Swaps at the interface between a nanobody and a Streptomyces HEPN domain protein

Target, a SAV-6107-like HEPN domain-containing protein from Streptomyces: MITTQSHRRLNRAQIRTDLCKAVDAYVLIPPIHETARLIARLTRHLTGLIRLTERQAAACAPESVDRWMRLASLERARVALGKRPEPDAEGAADHALTLYWALFELIDYLRDPT

Starting binder, a 119-residue nanobody: QVQLQESGGGLVQAGGSLRLSCAASGYPFSSISFAWYRQAPGKEREFVAAIDHADAINYADSVKGRFTISRDNAKNTVYLQMNSLKPEDTAVYYCAAIINSGGGRRRYWGQGTQVTVSS

In silico complex, binder last:
């Protein structure tokens, strides 16, 4: 279980750094092992943001737009986590970008506690 | 800074139709999520319909089947098509824009447009 304190320890800065690296991976298509290490970090970040966003949604008023938007974003993030990339450098780069968009959507909820 | 301009409100007979518009500027339109709310005299503002930046749509139960939210990215405008209007739909209708930008989530409101449904 991820607590509110763990995401407040400047994890936002680490997430934004790795988001930048995801864009670089998509553009440059580095060797697969380099991108695989990045994907592991992006996956940990996304799992953490999913748990945070789930807690926020549970705290939102039922039937609120704020709750509904969080649930829609969560569904998209879970789909991104479940994808299986092609096992080559280009497939890894594409997956890093898939995780990038999911993270980009959820990261703003770090500044919007309900 | 997002700026919203609502239009299309007015007086209509029960059973009639109106189409509300909300023109948005000051931010990339396709990245904005929109919601319509309404507020009748003496009541709290209530949710009507929403369309997020990925085109997911949600309606309040009271308007499902009668109202349709949509967006036109070429015209930077979101719409609320209101059919089969009832006197209880009488309210000021507000457009809200919701932006996720990587720097925090922001919400902006329009000025509102009056819808009056006569019995």

The site is mostly helical. At the start, target V65, W68 and M69 form a hydrophobic patch against binder F47, CDR2 and I98, with target E63 and R76 nearby. The binder's CDR3 lies along a more acidic surface that includes target D66, D108 and Y109.

Numbering is sequential along each chain and follows no antibody scheme. All structures and effects come from computational prediction, and none is measured. Each variant is built on the baseline, the best design up to that point.

1. The first variant carries S31R+N58K+N100Q. Binder S31 has no steady contact, N58 rests on target W68, and N100 on target D108. In the predictions, the swaps appear to boost binding, and they form the new baseline. R31 reaches target W101, while K58 keeps target W68 and adds a salt bridge to target E63. Q100 lies against target D108 and Y109 and hydrogen-bonds to Y109 and the target E105 backbone. Longer side chains plausibly bring new partners within reach, but no swap can be credited alone.

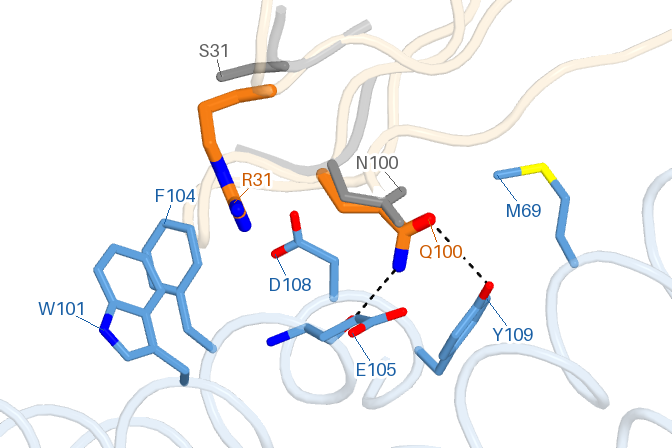
N100Q and S31R near target W101, E105, D108 and Y109, with old side chains gray, new ones orange and target residues blue. These views use one predicted model apiece and draw its polar contacts as dashes; a bond that most other predictions lack is treated as absent in the text.

2. R31S+G104N+R105I alters CDR1 and CDR3. R31 touches target W101, and the G104 backbone bonds to target D108. R105 pairs with target D66 and rests on target Y109, close to the like charge of target R70. Predicted binding after the swaps is much weaker, and the baseline stays. The variant has no reliable placement, so its contacts cannot reveal the cause.

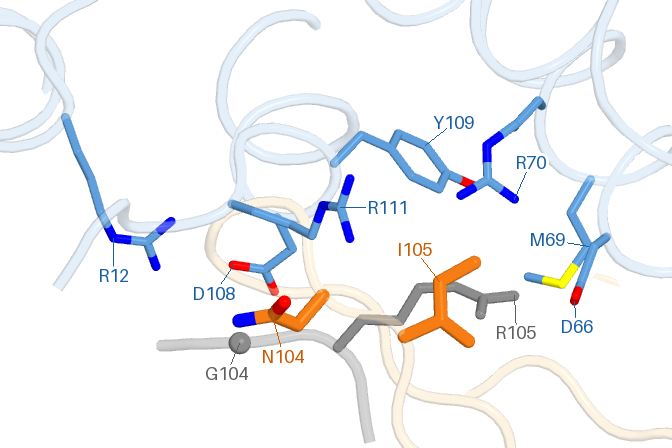
R105I and G104N, laid onto the earlier pose, near target D66, R70, D108 and Y109.

3. K58N+R105M replaces the binder's salt-bridge partners for target E63 and D66. This variant underperforms the baseline in modelled binding and is set aside. N58 still touches target W68, and M105 lies on target M69 and Y109, but both salt bridges are gone and binder D61 sits near target E63. Poorer charge pairing is a likely cause, though the two swaps are not separated.

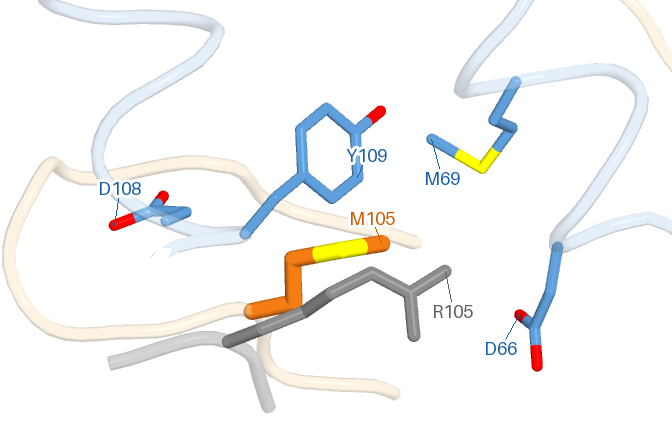
R105M near target D66, M69, D108 and Y109.

4. In D52N+I98V+R105L, the outgoing D52 touches target W68 and pairs with target R76, I98 rests on target M69, and R105 pairs with target D66. The main finding is that the combination greatly weakens the predicted interaction, so it is dropped. No dependable pose emerges. Losing the charge opposite target R76 may contribute.

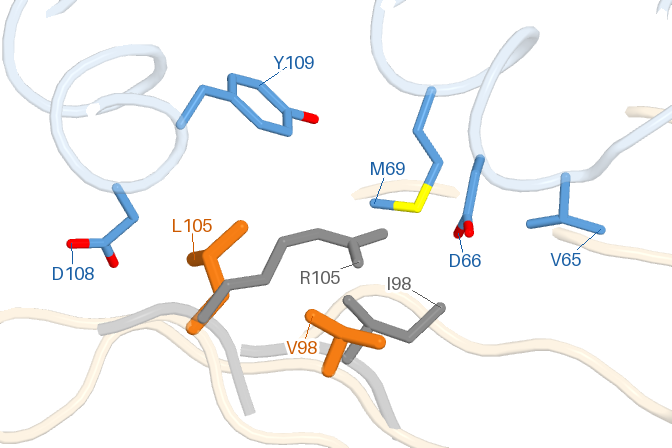
R105L and I98V, laid onto the earlier pose, near target V65, D66, M69 and Y109.

5. I51L+S101A changes a residue that grazes target W68 and another whose backbone bonds to target D108. By computation, the pair appears to compromise binding severely, and it is not kept. The binder cannot be placed with confidence, and the earlier contacts do not explain so large an effect from such mild swaps.

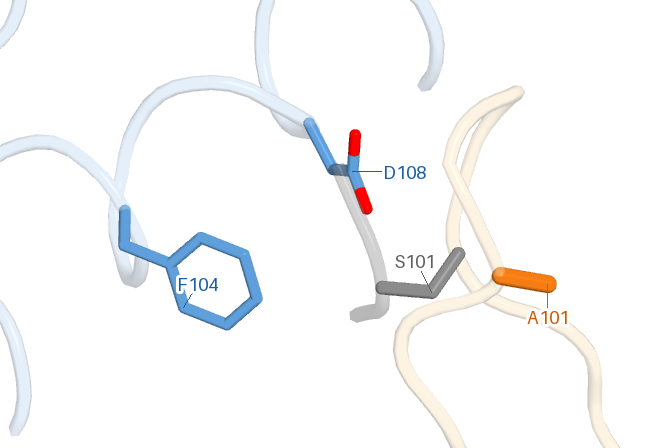
S101A near target F104 and D108.

6. D52E lengthens the acid that lies against target W68 and pairs with target R76. Binding after this swap is predicted to be much weaker, leaving the baseline in place. The pose is uncertain. Since the charge is unchanged, the position probably depends on the shorter reach of aspartate.

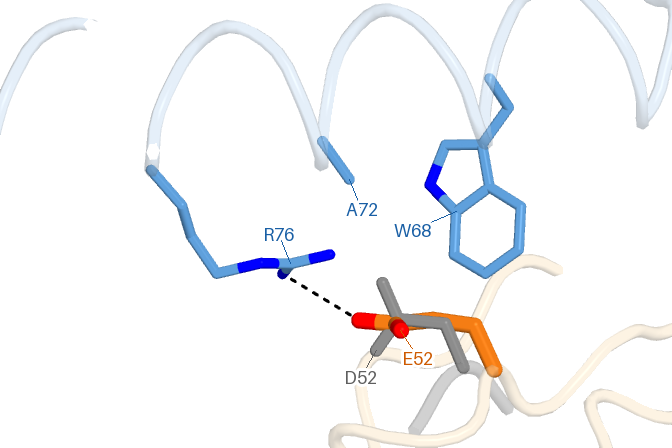
D52E near target W68, A72 and R76.

7. G104A+R105P acts where the binder's backbone bonds to target D108 and its arginine meets target D66 and Y109. The resulting binder falls far short of the baseline in predicted binding and is discarded. No trustworthy contacts are available. Both swaps restrict the backbone, which may disturb the shape of CDR3.

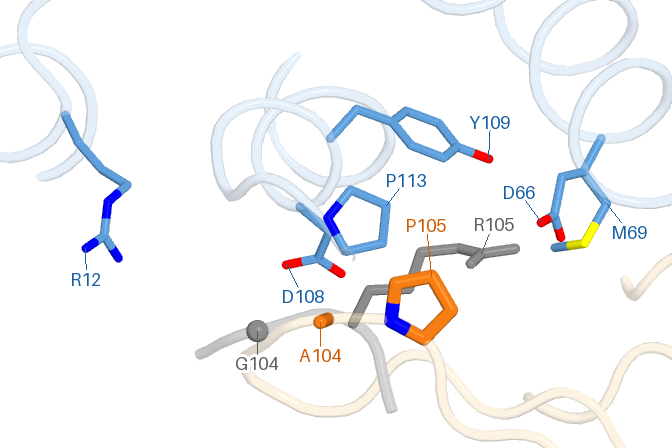
R105P and G104A near target D66, M69, D108 and Y109.

8. G104R puts a long, positive side chain on the glycine whose backbone bonds to target D108. The central result is a sharp weakening of the modelled interaction, and the baseline stands. R104 only brushes target D108. Binder Q100, S101 and G102 also lose hydrogen bonds to target E105, D108 and R12, respectively, suggesting that arginine shifts the neighboring loop.

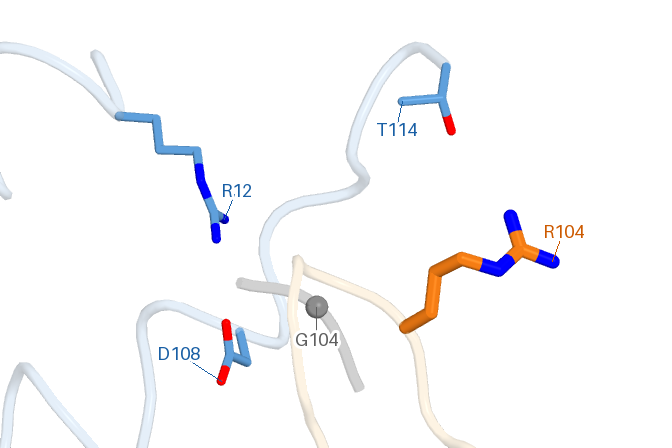
G104R near target R12, D108 and T114.

9. K58F replaces the lysine that lies on target W68 and pairs with target E63. As modelled, the swap appears to compromise binding heavily, and lysine stays. F58 keeps the tryptophan contact, but the salt bridge disappears, and binder D61 and D52 sit near target E63 and E105, respectively. Packing alone seems unable to replace a positive charge among these acids.

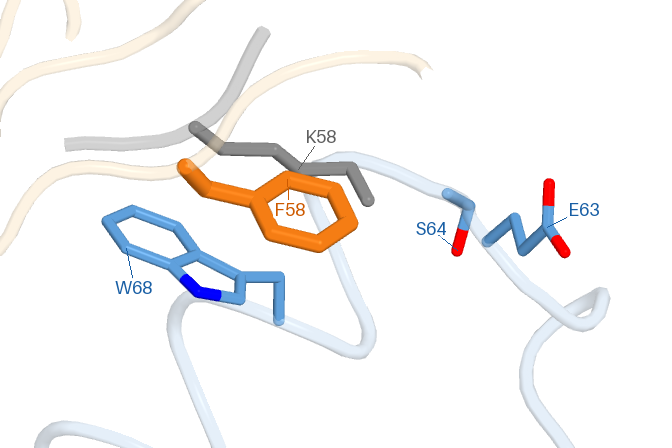
K58F near target E63, S64 and W68.

10. A56F+Q100K+G103H spans CDR2 and CDR3. A56 touches target W68, Q100 engages target E105, D108 and Y109, and the G103 backbone bonds to target D108. Computed binding afterward is much weaker, and none of the swaps is retained. Added bulk or lost glutamine hydrogen bonds could be responsible, but there is no reliable pose to distinguish them.

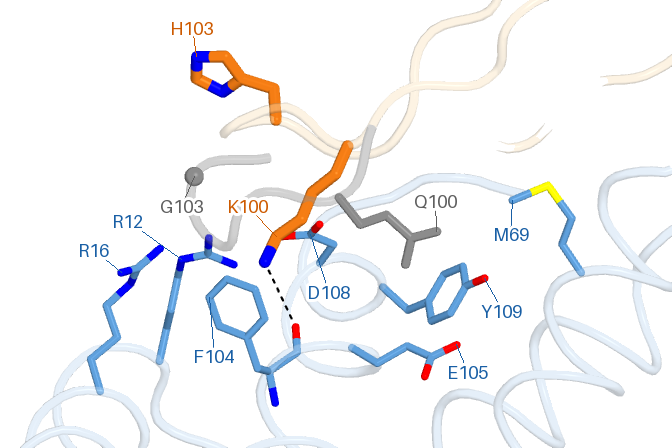
Q100K and G103H near target R12, R16, E105, D108 and Y109.

11. A54D+K58L changes the alanine against target R76 and the lysine against target E63 and W68. This binder is predicted to underperform the baseline by a wide margin and is set aside. Its placement is unresolved. Leucine cannot form the lysine's salt bridge, which fits the K58F result, although A54D may also contribute.

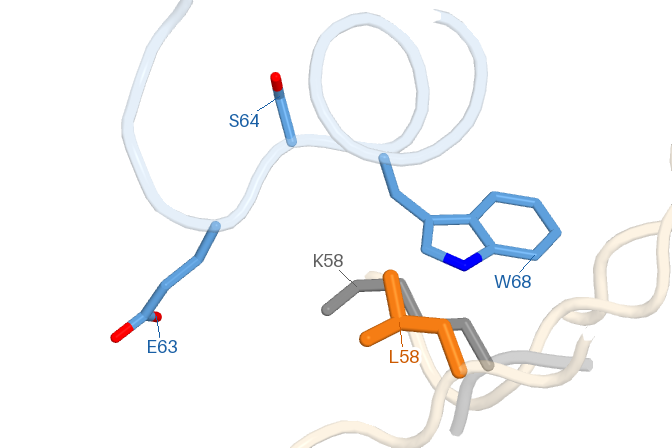
K58L near target E63, S64 and W68.

12. Q100G+G103Y removes the side chain that engages target E105, D108 and Y109, and adds a ring to a glycine bonded to target D108. The net effect is a weaker predicted interaction, so the baseline holds. G100 only skims target F104 and D108, while Y103 rests on target R16 and bonds through its backbone to target D108 and R111. These gains may not repay the loss of glutamine's contacts.

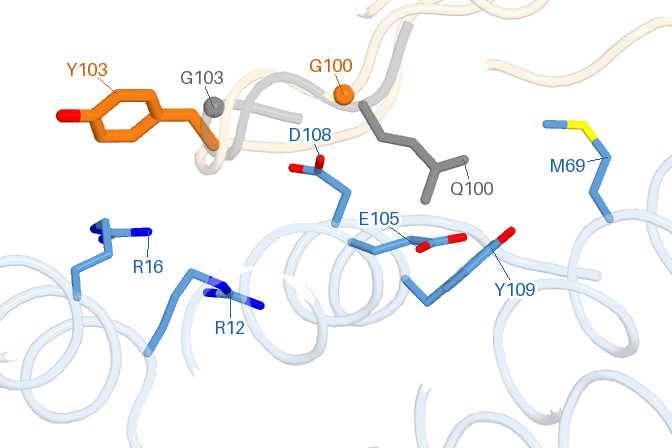
G103Y and Q100G near target R16, E105, D108 and Y109.

13. R31W+R107W replaces one arginine lying on target W101 and another paired with target D66. In the model, the pair appears to boost binding, and it joins the baseline. W31 contacts target W101 and F104, and W107 exchanges the salt bridge for contact with target V65. Covering more hydrophobic surface is the likely benefit, from either swap or both.

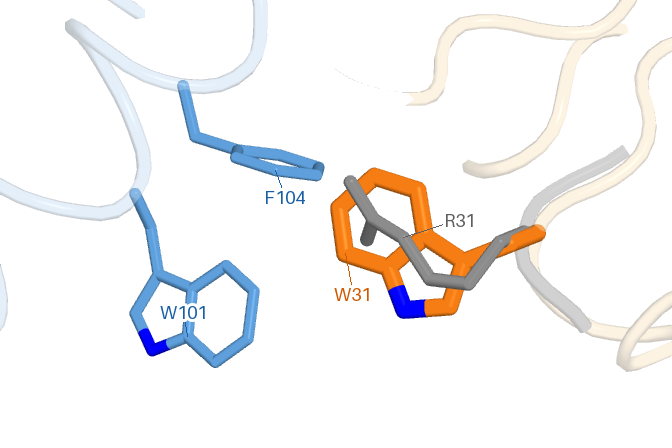
R31W near target W101 and F104.

14. R105T shortens an arginine that now pairs with target D66 and D112, rests on target Y109 and lies near target R70. Predicted binding after the swap is stronger, and T105 is carried forward. It hydrogen-bonds to target D66. Binder S33 and Q100 gain packing against target M69 and Y109, respectively, and the G103 backbone bonds to target Q56. Binder S101 loses its bond to target D108, and G102 those to target R12 and R16. Relief of repulsion from target R70, together with a resettled loop, may outweigh the lost salt bridges.

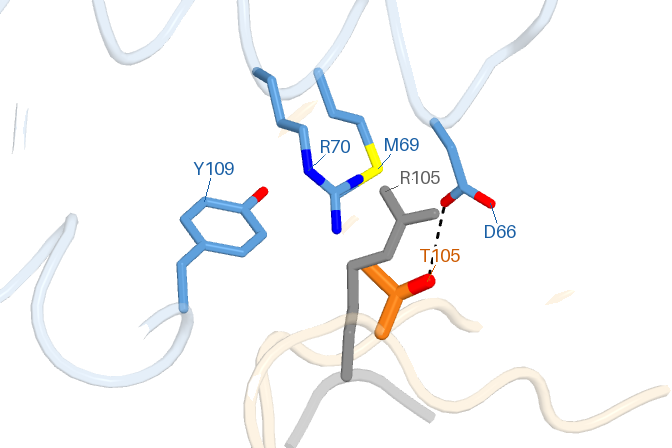
R105T, with the old binder laid onto the new pose, near target D66, M69, R70 and Y109.

15. A50G removes a methyl group that sits against target W68. The glycine variant trails the baseline in computed binding, so alanine stays. G50 hardly reaches the ring. CDR3 gains contacts with target D108, but binder S33, H53 and G103 lose interactions with target M69, E105 and Q56, respectively. The methyl probably helps seat the binder on the hydrophobic patch.

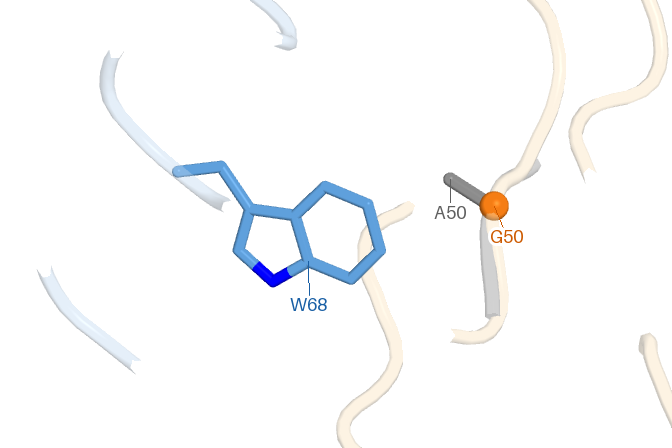
A50G beside target W68.

16. W31R+G104T changes the tryptophan on target W101 and F104, along with a glycine that now only grazes target R70, D108 and Y109. The key point is that the pair strengthens the predicted interaction, giving a new baseline. R31 forms a salt bridge with target D108, while T104 has no steady contact. Binder Q100 and G102 gain bonds to the target D108 backbone, as bonds from Q100, G103 and T105 to target Y109, Q56 and D66, respectively, are lost. The new charge pair or the adjusted loop could explain the gain. Position 104 may accept threonine because its backbone had already let go of target D108.

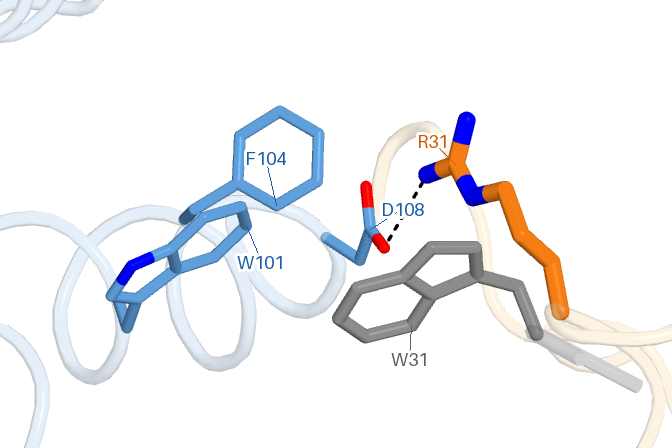
W31R near target W101, F104 and D108.

17. In A50S+I57V+G102A, the outgoing A50 rests on target W68, I57 brushes the same ring, and G102 makes backbone-to-backbone bonds with target D108 and D112. The swaps appear to compromise modelled binding severely and are dropped. No convincing pose is found. A hydroxyl against the ring or a methyl in the close backbone contact could be unfavorable, but neither is tested alone.

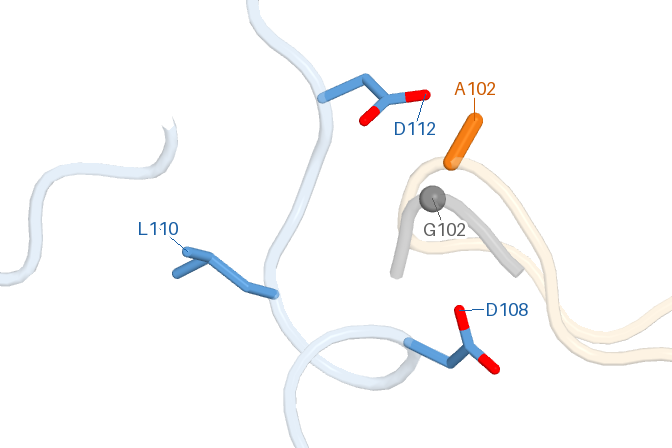
G102A, laid onto the earlier pose, near target D108, L110 and D112.

18. I57T+W107Y changes a residue at the edge of target W68 and the tryptophan that touches target V65 and now hydrogen-bonds to target D66. Expected binding afterward is about the same, and the baseline is retained. T57 remains marginal, while Y107 keeps the hydrogen bond without the valine contact. Binder S33 loses its contact with target M69, and T105 a bond to target R70. Position 107 may tolerate either aromatic hydrogen-bond donor.

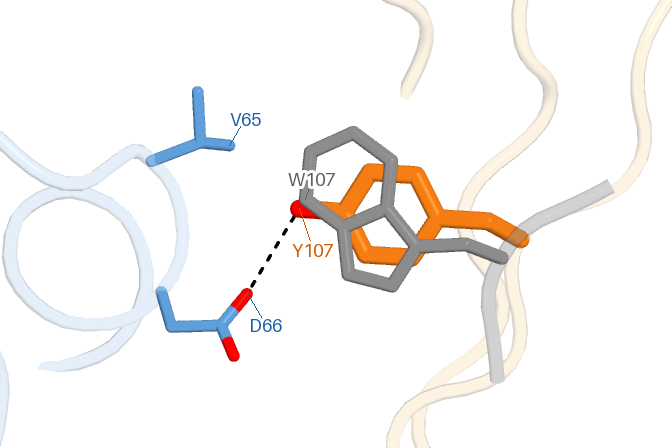
W107Y near target V65 and D66.

19. D52E is applied to the current baseline, where D52 still touches target W68 and pairs with target R76. The variant falls far below the baseline in predicted binding and is not kept. E52 preserves both contacts but comes near the like charge of target E105. Binder R31 and A56 gain contacts with target F104 and W68, respectively. The extra methylene probably carries the acid into repulsion that these gains cannot offset.

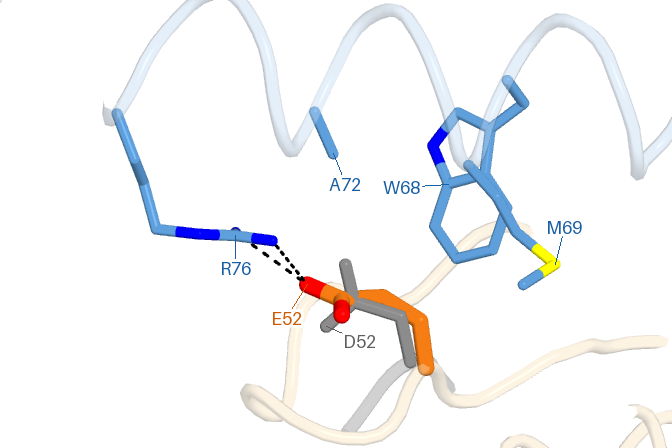
D52E near target W68, M69, A72 and R76.

The best design is variant 16, which differs from the start by S31R+N58K+N100Q+G104T+R105T+R107W. Its predicted binding is far stronger than that of the starting nanobody, and its interface is modelled with confidence.

Final sequence: QVQLQESGGGLVQAGGSLRLSCAASGYPFSRISFAWYRQAPGKEREFVAAIDHADAIKYADSVKGRFTISRDNAKNTVYLQMNSLKPEDTAVYYCAAIIQSGGTTRWYWGQGTQVTVSS

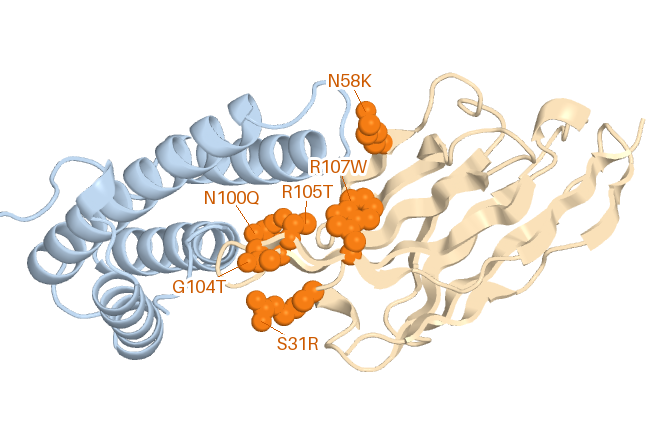
The whole final complex, with the target pale blue, the binder pale orange and side chains that differ from the start as orange spheres.

Against this target, the predictions favor close packing on the hydrophobic patch, flanked by matched charges. Binder F47 and W107 cover target V65, A50 meets target W68, and S33 and I98 meet target M69. The clearest preferences are for aspartate at binder position 52, opposite target R76, and lysine at 58, opposite target E63, both also lying on target W68.

On the acidic surface, the favored binder has glutamine at 100 against target D108 and Y109, and glycines at 102 and 103 that bond backbone to backbone with the target. Small, polar threonine is preferred to arginine at 105, near target R70, and an aromatic donor at 107 suits target D66. Arginine and tryptophan at 31 each appear in improved variants, though only alongside other swaps.

The predictions argue against glutamate at binder position 52, loss of the positive charge at 58, glycine at 50 and arginine at 104. Replacing the binder's S101, G102 or G103 also looks unfavorable, but that evidence comes only from combined swaps.